Tuning an antibody against a bacteriocin-protection protein

The site on this Bacillales bacteriocin-protection protein (YdeI or OmpD-associated) poses a mixed chemical problem. Its helices and loops set hydrophobic side chains among lysines and glutamates, so an antibody must cover greasy surface without stranding charges or backbone polar groups. All structures and binding effects here are predicted by computation; none is measured.

The target sequence: MKFSRMVKLDDIYIIVGLKQQTVRKKSTASSQRVKDYIDDIPKIEEDLADVPKELAFYQSLTSGYKKDWARYVYSAKQEATREKRRQEMKEILSLGFKTKELYRQGK

The starting antibody Fv: VH: QVQLQQSGPGLVKPSQTLSLTCAISGDSINGGYKLWNWIRQSPSRGLEWLGRILYGRIWYNDYALSVKSRITINPDTSKNQFSLQLNSVTPEDTAVYYCARPGEEEGFILGIWGQGTLVTVSS VL: DIQMTQSPSSLSASVGDRVTITCRASQTIRLALAWYQQKPGKAPKLLIYAASNLQSGVPSRFSGSGSGTDFTLTISSLQPEDFATYYCQQYRSLDTFGQGTKVEIK

This is the structural model for those sequences.
Amino acid sequence: MKFSRMVKLDDIYIIVGLKQQTVRKKSTASSQRVKDYIDDIPKIEEDLADVPKELAFYQSLTSGYKKDWARYVYSAKQEATREKRRQEMKEILSLGFKTKELYRQGK
Amino acid sequence: QVQLQQSGPGLVKPSQTLSLTCAISGDSINGGYKLWNWIRQSPSRGLEWLGRILYGRIWYNDYALSVKSRITINPDTSKNQFSLQLNSVTPEDTAVYYCARPGEEEGFILGIWGQGTLVTVSS
Amino acid sequence: DIQMTQSPSSLSASVGDRVTITCRASQTIRLALAWYQQKPGKAPKLLIYAASNLQSGVPSRFSGSGSGTDFTLTISSLQPEDFATYYCQQYRSLDTFGQGTKVEIK
Repeated sequence: MKFSRMVKLDDIYIIVGLKQQTVRKKSTASSQRVKDYIDDIPKIEEDLADVPKELAFYQSLTSGYKKDWARYVYSAKQEATREKRRQEMKEILSLGFKTKELYRQGK
Repeated sequence: QVQLQQSGPGLVKPSQTLSLTCAISGDSINGGYKLWNWIRQSPSRGLEWLGRILYGRIWYNDYALSVKSRITINPDTSKNQFSLQLNSVTPEDTAVYYCARPGEEEGFILGIWGQGTLVTVSS
Repeated sequence: DIQMTQSPSSLSASVGDRVTITCRASQTIRLALAWYQQKPGKAPKLLIYAASNLQSGVPSRFSGSGSGTDFTLTISSLQPEDFATYYCQQYRSLDTFGQGTKVEIK
């Protein structure tokens, strides 16, 4: 059985050994290269370090949902806008919604 | 179609350990990064959430304060199951025990439930 | 922990009645509230999540409202299959349930 000891975590950065999920895309012609924000997923995890339940939920999402949150936050260029979007993300994740669209549709 | 099938003894003596297992079909315990919960219900206490485990980068756990010193919830990925152990039981632990997970649309609330297991704590 | 208090503990109602059940949290839970229906011998069934979101397959006569500490479940026109016990649950910080409200036939 391959898993870490279950504990309440004070420091999420001590997580080891997890595989990153991969989502396969299919195109009708040729792929266009678009920033997919996969490299910003670790930054989202750092941003969620003070909300462990929401961090664990985010980590449980498919690669597509993880990238969508990373895009939402890090496509903004201004730090003030990024911080507003982080707080919005924390609230939406705290309610268990996988996306902002699902949260908005449920309203 | 996800189903949760519970098993375990229905009678436990005081001071012993209550042990139950929840078998998962139609889903993988760590493939969907789901929250796996135990809840119990008695006439005197109503519904009581006991705890959960969640697979993110590692296994996380949350336990209800009322049972935190006595409870352990463990995954068994090879059997696609998770378990409940509650130590040092008393007759007040007599209840119907449920395992549960979230539905597909929301990640925290209990949309899918096992069938329930009555556990009686008695000498 | 966050205590959840439901009111009333039981009520009697007739088919067609509008039924209102309230739930109060001991501290703010913002919108992190779910409602469940339970019939004898069955596991609870999720009705509403995030205070007001109707679960798929739940009839539209069920609605939820509230935020912060005060929440309401409303059944607009009670049907025979709605005689059951209803529970609220907060999930902001470690989950807790209300004590339940039994809805009985008058």

Numbering runs sequentially along each chain and follows no antibody scheme. Each round mutates the template, meaning the best design so far, and is compared with it.

Round 1 tries heavy-chain p.Glu106Arg + light-chain p.Ala32Tyr. Glu106, in CDR-H3, hydrogen-bonds to the backbone of target Gly96, while Ala32, in CDR-L1, grazes target Leu95. The variant ranks far lower. Its placement is too uncertain to read contacts from, so the charge reversal and the added bulk both remain suspects.

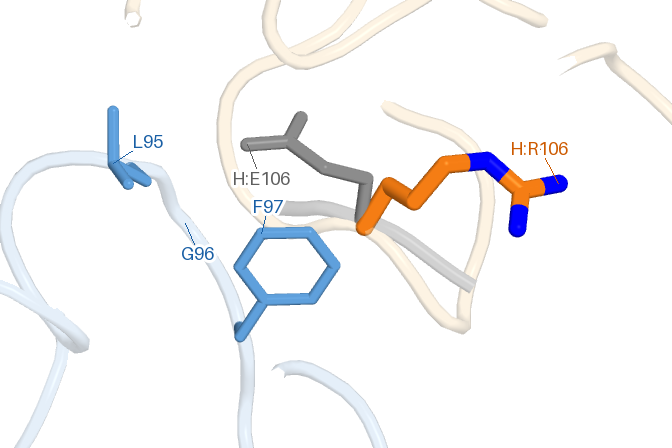
Heavy-chain p.Glu106Arg is overlaid on the earlier pose near target Leu95, Gly96 and Phe97, with the old side chain gray, the new one orange and the target blue. Each close-up shows one of several predicted models, with close polar atoms joined by dashes; the text goes by what most predictions agree on, which may be fewer bonds.

Round 2 pairs heavy-chain p.Arg52Tyr + p.Phe108Lys. Arg52, in CDR-H2, sits near the like charge of target Lys53; Phe108, in CDR-H3, lies against target Lys53, Phe57, Ser94 and Gly96. This ranks lower. The pose shifts and Tyr52 meets target Lys53. Lys108 forms a salt bridge with target Glu54 but leaves Phe57 and Gly96 and brings its own positive charge near Lys53, probably a poor exchange for a ring.

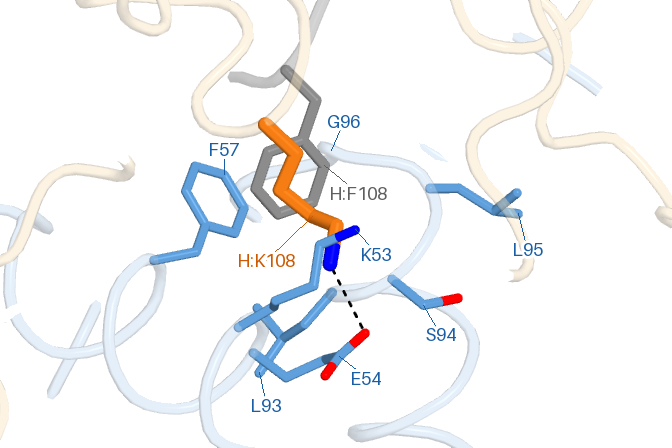
Heavy-chain p.Phe108Lys is shown with target Lys53, Glu54, Phe57, Ser94 and Gly96.

Round 3 brings heavy-chain p.Leu54Tyr + p.Gly107His. Leu54, in CDR-H2, touches target Ala56, and Gly107, in CDR-H3, skims target Phe57 and Gly96. The pair ranks higher and becomes the template. In a shifted pose, Tyr54 spans target Pro52, Lys53 and Ala56, while His107 reaches target Phe57, Gly96 and Lys98. Flat rings sit well on proline and on lysine's carbon chain, and either new ring may help by covering more surface.

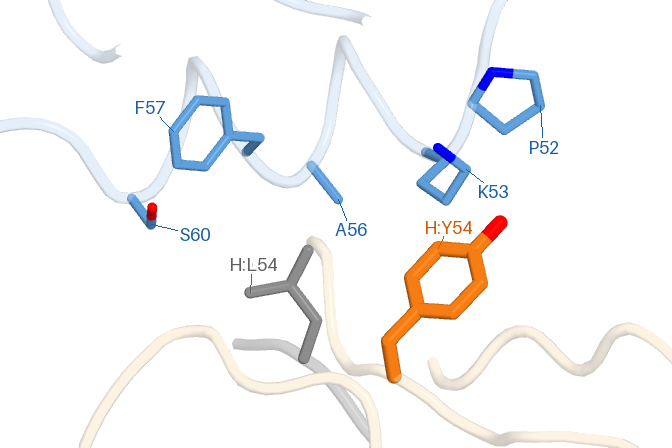
Heavy-chain p.Leu54Tyr is shown with target Pro52, Lys53 and Ala56.

Round 4 revisits both rings with heavy-chain p.Tyr54Leu + p.His107Tyr, at the contacts just described. The result ranks far lower. Leu54 keeps target Pro52 and Lys53 but loses Ala56, and Tyr107 loses target Lys98. These modest changes hardly explain so large a fall.

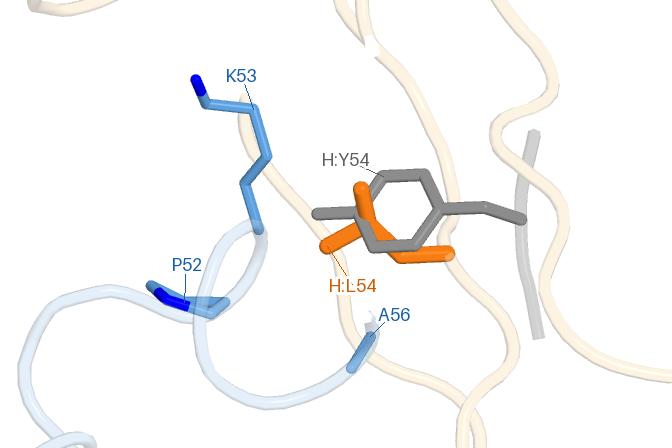
Heavy-chain p.Tyr54Leu is shown beside target Pro52, Lys53 and Ala56.

Round 5 combines heavy-chain p.Tyr54Leu + light-chain p.Arg92Lys. Tyr54 covers target Pro52, Lys53 and Ala56, and Arg92, in CDR-L3, forms a salt bridge with target Glu91. It ranks lower. Leu54 now misses target Pro52, and the shorter Lys92 gives up the bridge. Leucine seems to cover this patch less fully than tyrosine, though either loss could matter.

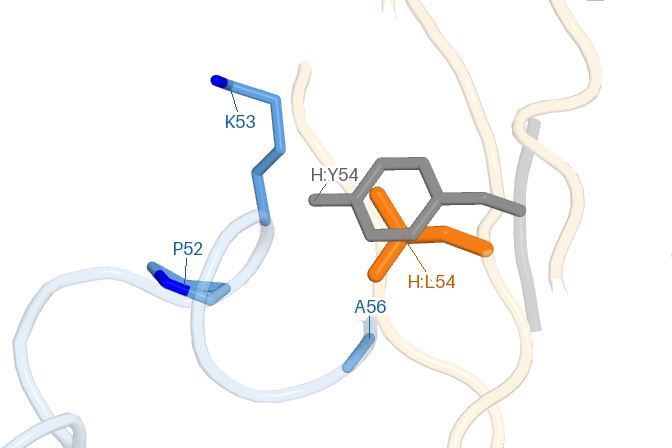
Heavy-chain p.Tyr54Leu is drawn with target Pro52, Lys53 and Ala56.

In round 6, CDR-H1 receives heavy-chain p.Tyr33Trp + p.Leu35Gly. Tyr33 hydrogen-bonds to the backbone of target Lys53 and rests on target Ala56, Phe57 and Ser60; Leu35 touches the same lysine. The design ranks lower. Trp33 keeps the packing without the hydrogen bond, and Gly35 makes no lasting contact. Both changes take something from target Lys53, a plausible cost.

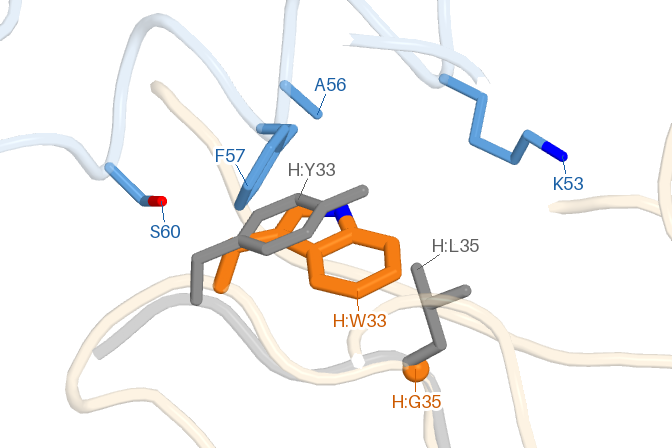
Heavy-chain p.Tyr33Trp + p.Leu35Gly is shown with target Lys53, Ala56, Phe57 and Ser60, the old binder overlaid on the new pose.

Round 7 tests heavy-chain p.Tyr54Val + p.Phe108Trp. Tyr54 lies across target Pro52, Lys53 and Ala56, and Phe108 against target Lys53, Phe57, Ser94 and Gly96. This combination ranks far lower. The pose moves, Val54 reaches only target Ala56, and Trp108 loses target Ser94. Valine is probably too short, and tryptophan may be too broad.

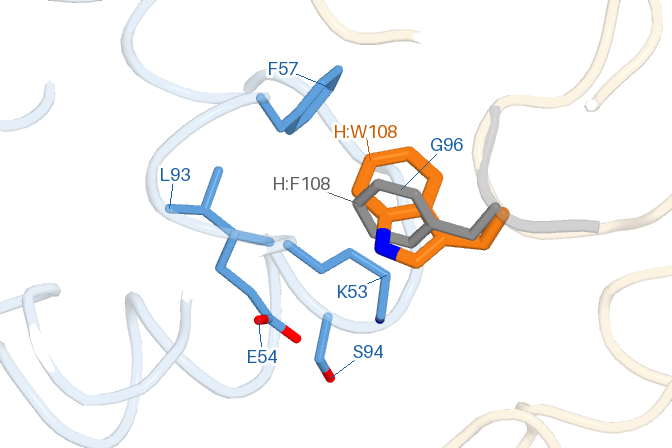
Heavy-chain p.Phe108Trp is shown with target Lys53, Phe57, Ser94 and Gly96, the old binder overlaid on the new pose.

Round 8 introduces heavy-chain p.Tyr54His + p.Tyr60His. Both CDR-H2 tyrosines touch target Pro52, and Tyr54 also meets target Lys53 and Ala56. The variant ranks lower. His54 only brushes target Ala56, and His60 has no stable contact. The smaller, more polar rings apparently leave the proline uncovered.

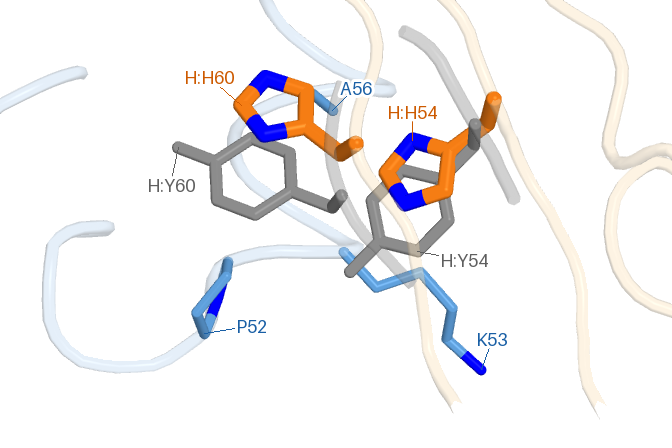
Heavy-chain p.Tyr54His + p.Tyr60His is shown near target Pro52, Lys53 and Ala56.

Round 9 stays in CDR-H2 with heavy-chain p.Gly56Ser + p.Tyr60Met. Gly56 grazes target Ala56 and Gln59, while Tyr60 rests on target Pro52. Ranking higher, this design becomes the template. Ser56 hydrogen-bonds to the backbone of target Pro52 and fits against that residue and Ala56, while Met60 preserves the proline contact. Heavy-chain Arg57 switches its salt bridge from target Glu45 to Glu46. The new hydrogen bond is an attractive explanation, but the mutations are not tested separately.

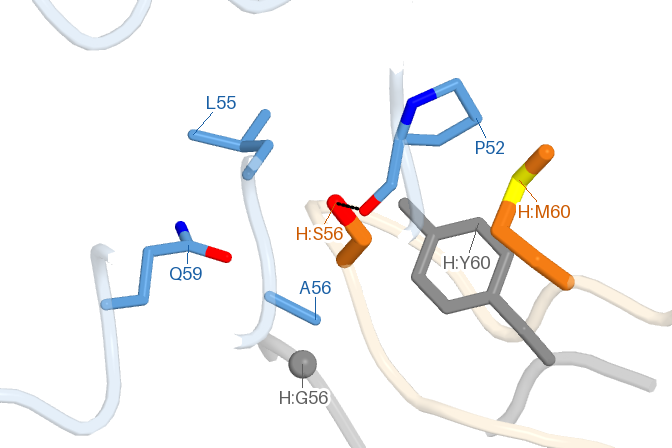
Heavy-chain p.Gly56Ser + p.Tyr60Met is shown with target Pro52, Leu55, Ala56 and Gln59.

Round 10 tries heavy-chain p.Tyr55Phe + light-chain p.Arg92Tyr. Tyr55, in CDR-H2, skims target Ala56 and Gln59, and Arg92 pairs with target Glu91. The ranking is about level, so the template stays. Phe55 remains marginal and Tyr92 makes no lasting contact. The salt bridge looks dispensable, which points toward heavy-chain Tyr54 as the important loss in round 5.

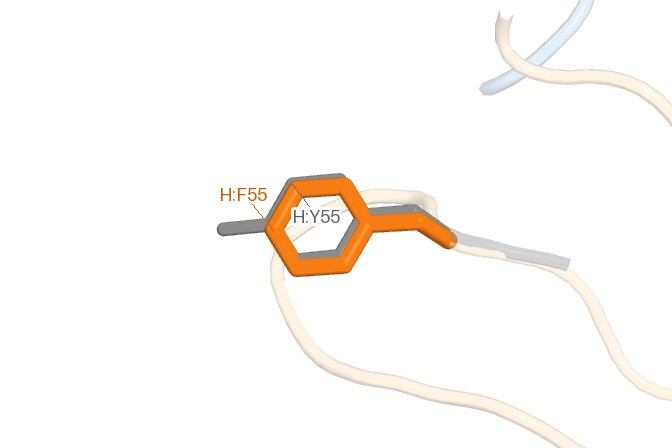
Heavy-chain p.Tyr55Phe is shown with no target residue close enough to draw.

Round 11 makes heavy-chain p.Ser56Asn + p.His107Gly. Ser56 holds its hydrogen bond to target Pro52, and His107 now leans on target Phe57. The design ranks far lower. Asn56 loses the bond, and both new residues only graze the target. Two loops loosening together could account for the drop.

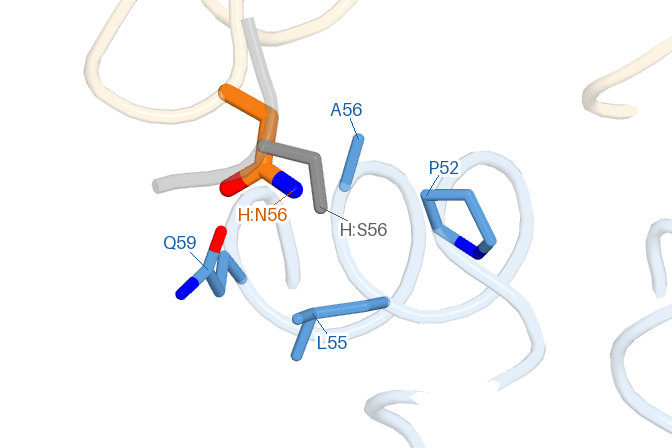
Heavy-chain p.Ser56Asn is shown with target Pro52, Leu55, Ala56 and Gln59.

Round 12 joins heavy-chain p.Ser56Asn + p.Phe108Leu. Ser56 nestles against target Pro52 and Ala56, while Phe108 now touches target Lys53, Glu54, Phe57 and the stretch from Leu93 to Gly96. This ranks lower. Asn56 keeps the backbone hydrogen bond but moves its packing to target Leu55, and heavy-chain Arg57 loses target Leu55 and Glu46. Leu108 retains only target Lys53, Ser94 and Gly96, suggesting that it underfills the space.

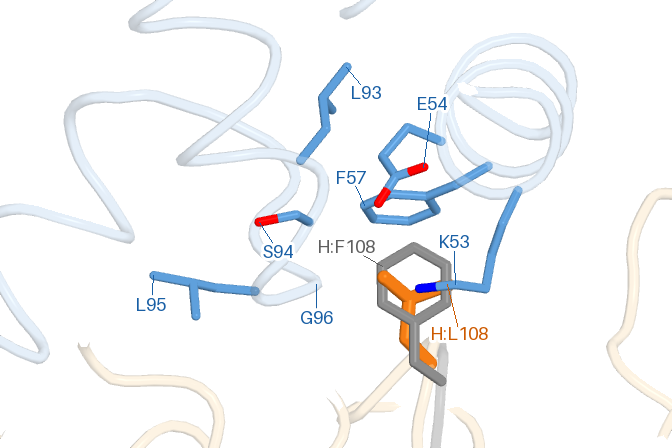
Heavy-chain p.Phe108Leu is shown with target Lys53, Glu54, Phe57 and Leu93 through Gly96.

Round 13 tests heavy-chain p.Tyr54Ile + light-chain p.Leu31Val. Tyr54 rests on target Pro52 and Lys53, and Leu31, in CDR-L1, on target Leu95. It ranks far lower. Val31 keeps its contact, but Ile54 scarcely reaches the target, and heavy-chain Ser56 loses hold of target Pro52. The tyrosine may therefore help position its neighbor as well.

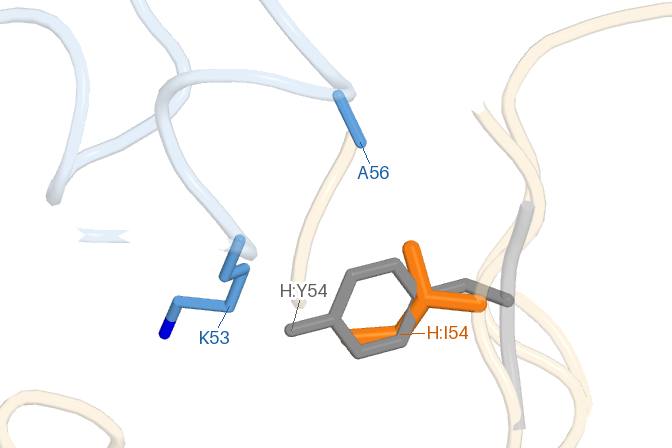
Heavy-chain p.Tyr54Ile is shown with target Lys53 and Ala56, the old binder overlaid on the new pose.

Round 14 alters CDR-H3 with heavy-chain p.Glu106Asn + p.Ile109Leu. Neither old residue has a persistent target contact in this template. The variant ranks higher and is carried forward. Asn106 hydrogen-bonds to the backbone of target Leu95, while Leu109 stays out of contact. Light-chain Tyr91 gains packing and a backbone hydrogen bond at that same leucine, and light-chain Tyr49 meets target Phe97. An amide can donate a hydrogen bond where a carboxylate cannot, which may help, although Leu109 could contribute by reshaping the loop.

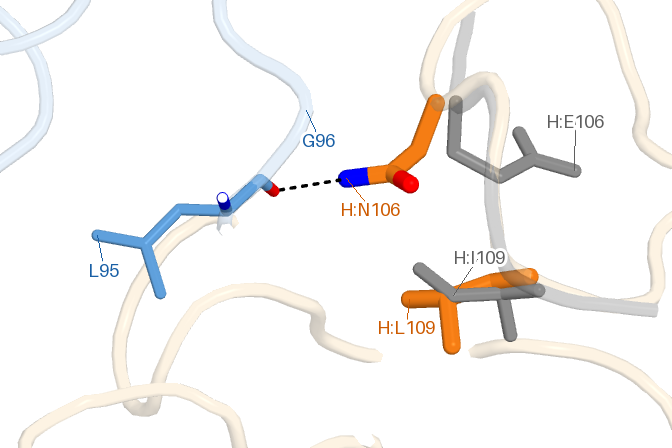
Heavy-chain p.Glu106Asn + p.Ile109Leu is shown near target Leu95 and Gly96.

Round 15 pairs heavy-chain p.Ser56Asn + light-chain p.Asn53Arg. Ser56 engages target Pro52 and Ala56; Asn53, in CDR-L2, touches target Phe97 and Gly106. The pair ranks lower. Arg53 adds packing with target Tyr103 and hydrogen bonds to the backbone of target Leu102 and Tyr103. Asn56 keeps its hydrogen bond but again moves onto target Leu55, as heavy-chain Arg57 loses that residue and its salt bridge. Crowding in CDR-H2 may outweigh the added contacts.

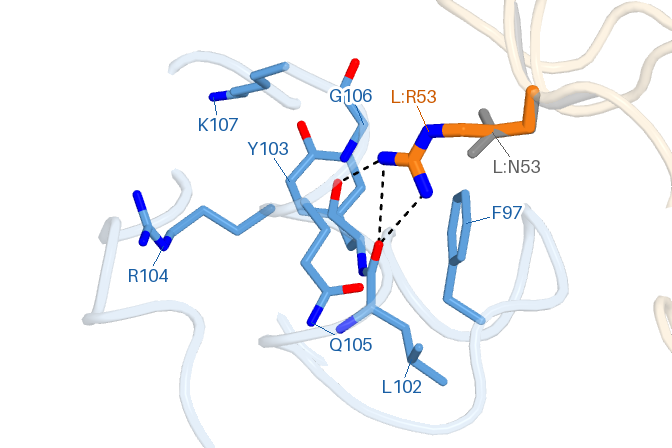
Light-chain p.Asn53Arg is shown with target Phe97, Leu102, Tyr103 and Gly106, the old binder overlaid on the new pose.

Round 16 repeats heavy-chain p.Ser56Asn + p.Phe108Leu on the newer template, where Ser56 still bonds to target Pro52 and Phe108 keeps its broad contacts. Again it ranks lower. Asn56 lacks the hydrogen bond, and Leu108 loses target Glu54, Phe57 and Leu93. Both replacements seem to fit less closely.

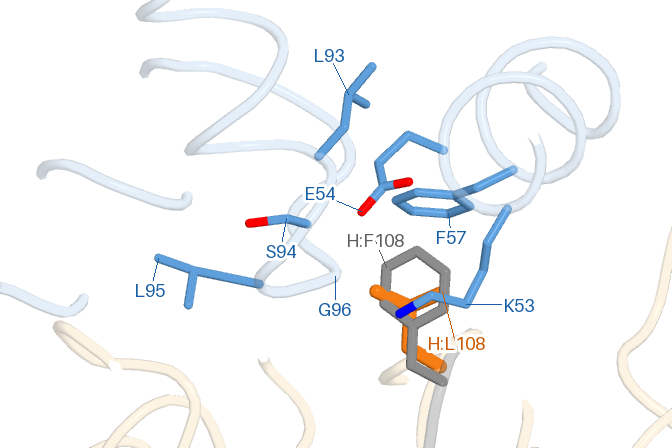
Heavy-chain p.Phe108Leu is drawn among target Lys53, Glu54, Phe57 and Leu93 through Gly96.

Round 17 makes heavy-chain p.Arg52Tyr + p.Arg57Asn in CDR-H2. Arg52 lies against the like-charged target Lys53, while Arg57 pairs with target Glu46 and touches target Leu55. The ranking is essentially unchanged, and the template stays. Tyr52 keeps the lysine contact, and Asn57 hydrogen-bonds to target Gln59. Relieved repulsion may offset the lost salt bridge, or neither may matter much. Tolerance of Tyr52 here casts suspicion on heavy-chain Lys108 in round 2.

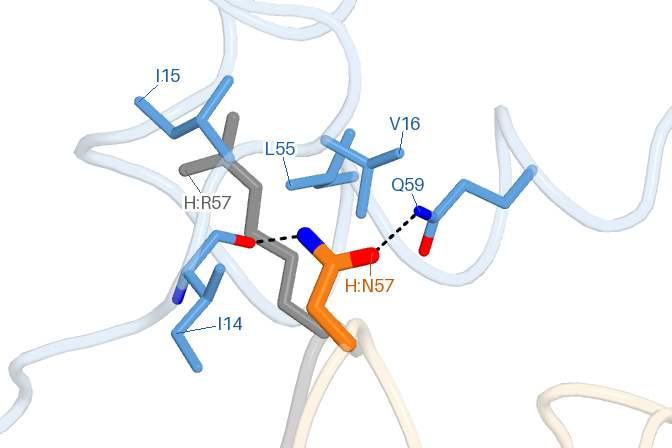
Heavy-chain p.Arg57Asn is shown near target Leu55 and Gln59, the old binder overlaid on the new pose.

Round 18 tries heavy-chain p.Arg52Met + light-chain p.Tyr49Asn. Arg52 contacts target Lys53, and the framework residue Tyr49 rests on target Phe97. This ranks about even with the template, which is kept. Met52 maintains the contact without a charge, while Asn49 loses touch. The effects are presumably small or cancel out.

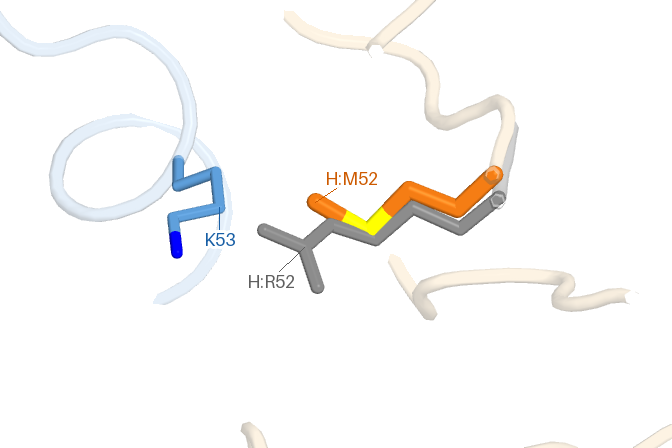
Heavy-chain p.Arg52Met is shown beside target Lys53.

The best design is the one from round 14. It carries heavy-chain p.Leu54Tyr + p.Gly56Ser + p.Tyr60Met + p.Glu106Asn + p.Gly107His + p.Ile109Leu with the original light chain, ranks far higher than the start, and has a confidently predicted interface.

Its sequence: VH: QVQLQQSGPGLVKPSQTLSLTCAISGDSINGGYKLWNWIRQSPSRGLEWLGRIYYSRIWMNDYALSVKSRITINPDTSKNQFSLQLNSVTPEDTAVYYCARPGEENHFLLGIWGQGTLVTVSS VL: DIQMTQSPSSLSASVGDRVTITCRASQTIRLALAWYQQKPGKAPKLLIYAASNLQSGVPSRFSGSGSGTDFTLTISSLQPEDFATYYCQQYRSLDTFGQGTKVEIK

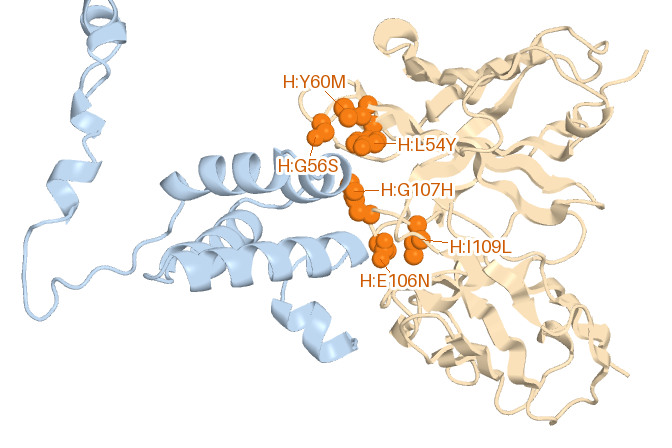
The whole final complex shows the target in pale blue and the binder in pale orange, with side chains that differ from the start as orange spheres.

For this target, the predictions favor close coverage of two neighboring patches. Over target Pro52, Lys53 and Ala56, they favor tyrosine at heavy-chain 54 and a small hydrogen-bond donor, serine, at 56, supported by heavy-chain Tyr33, Leu35 and Met60. Between target Phe57 and the Leu93 to Gly96 stretch, they favor phenylalanine at heavy-chain 108 and histidine at 107, with heavy-chain Asn106 and light-chain Tyr91 bonding to the backbone of target Leu95.

The changes to avoid are smaller side chains at heavy-chain 54, asparagine at 56, glycine or tyrosine at 107, and lysine, leucine or tryptophan at 108, remembering that each comes with a second mutation. Heavy-chain 52, 55 and 57 and light-chain 49 and 92 look more forgiving. Here, predicted binding appears to depend more on well-fitted rings and hydrogen bonds to the target backbone than on salt bridges.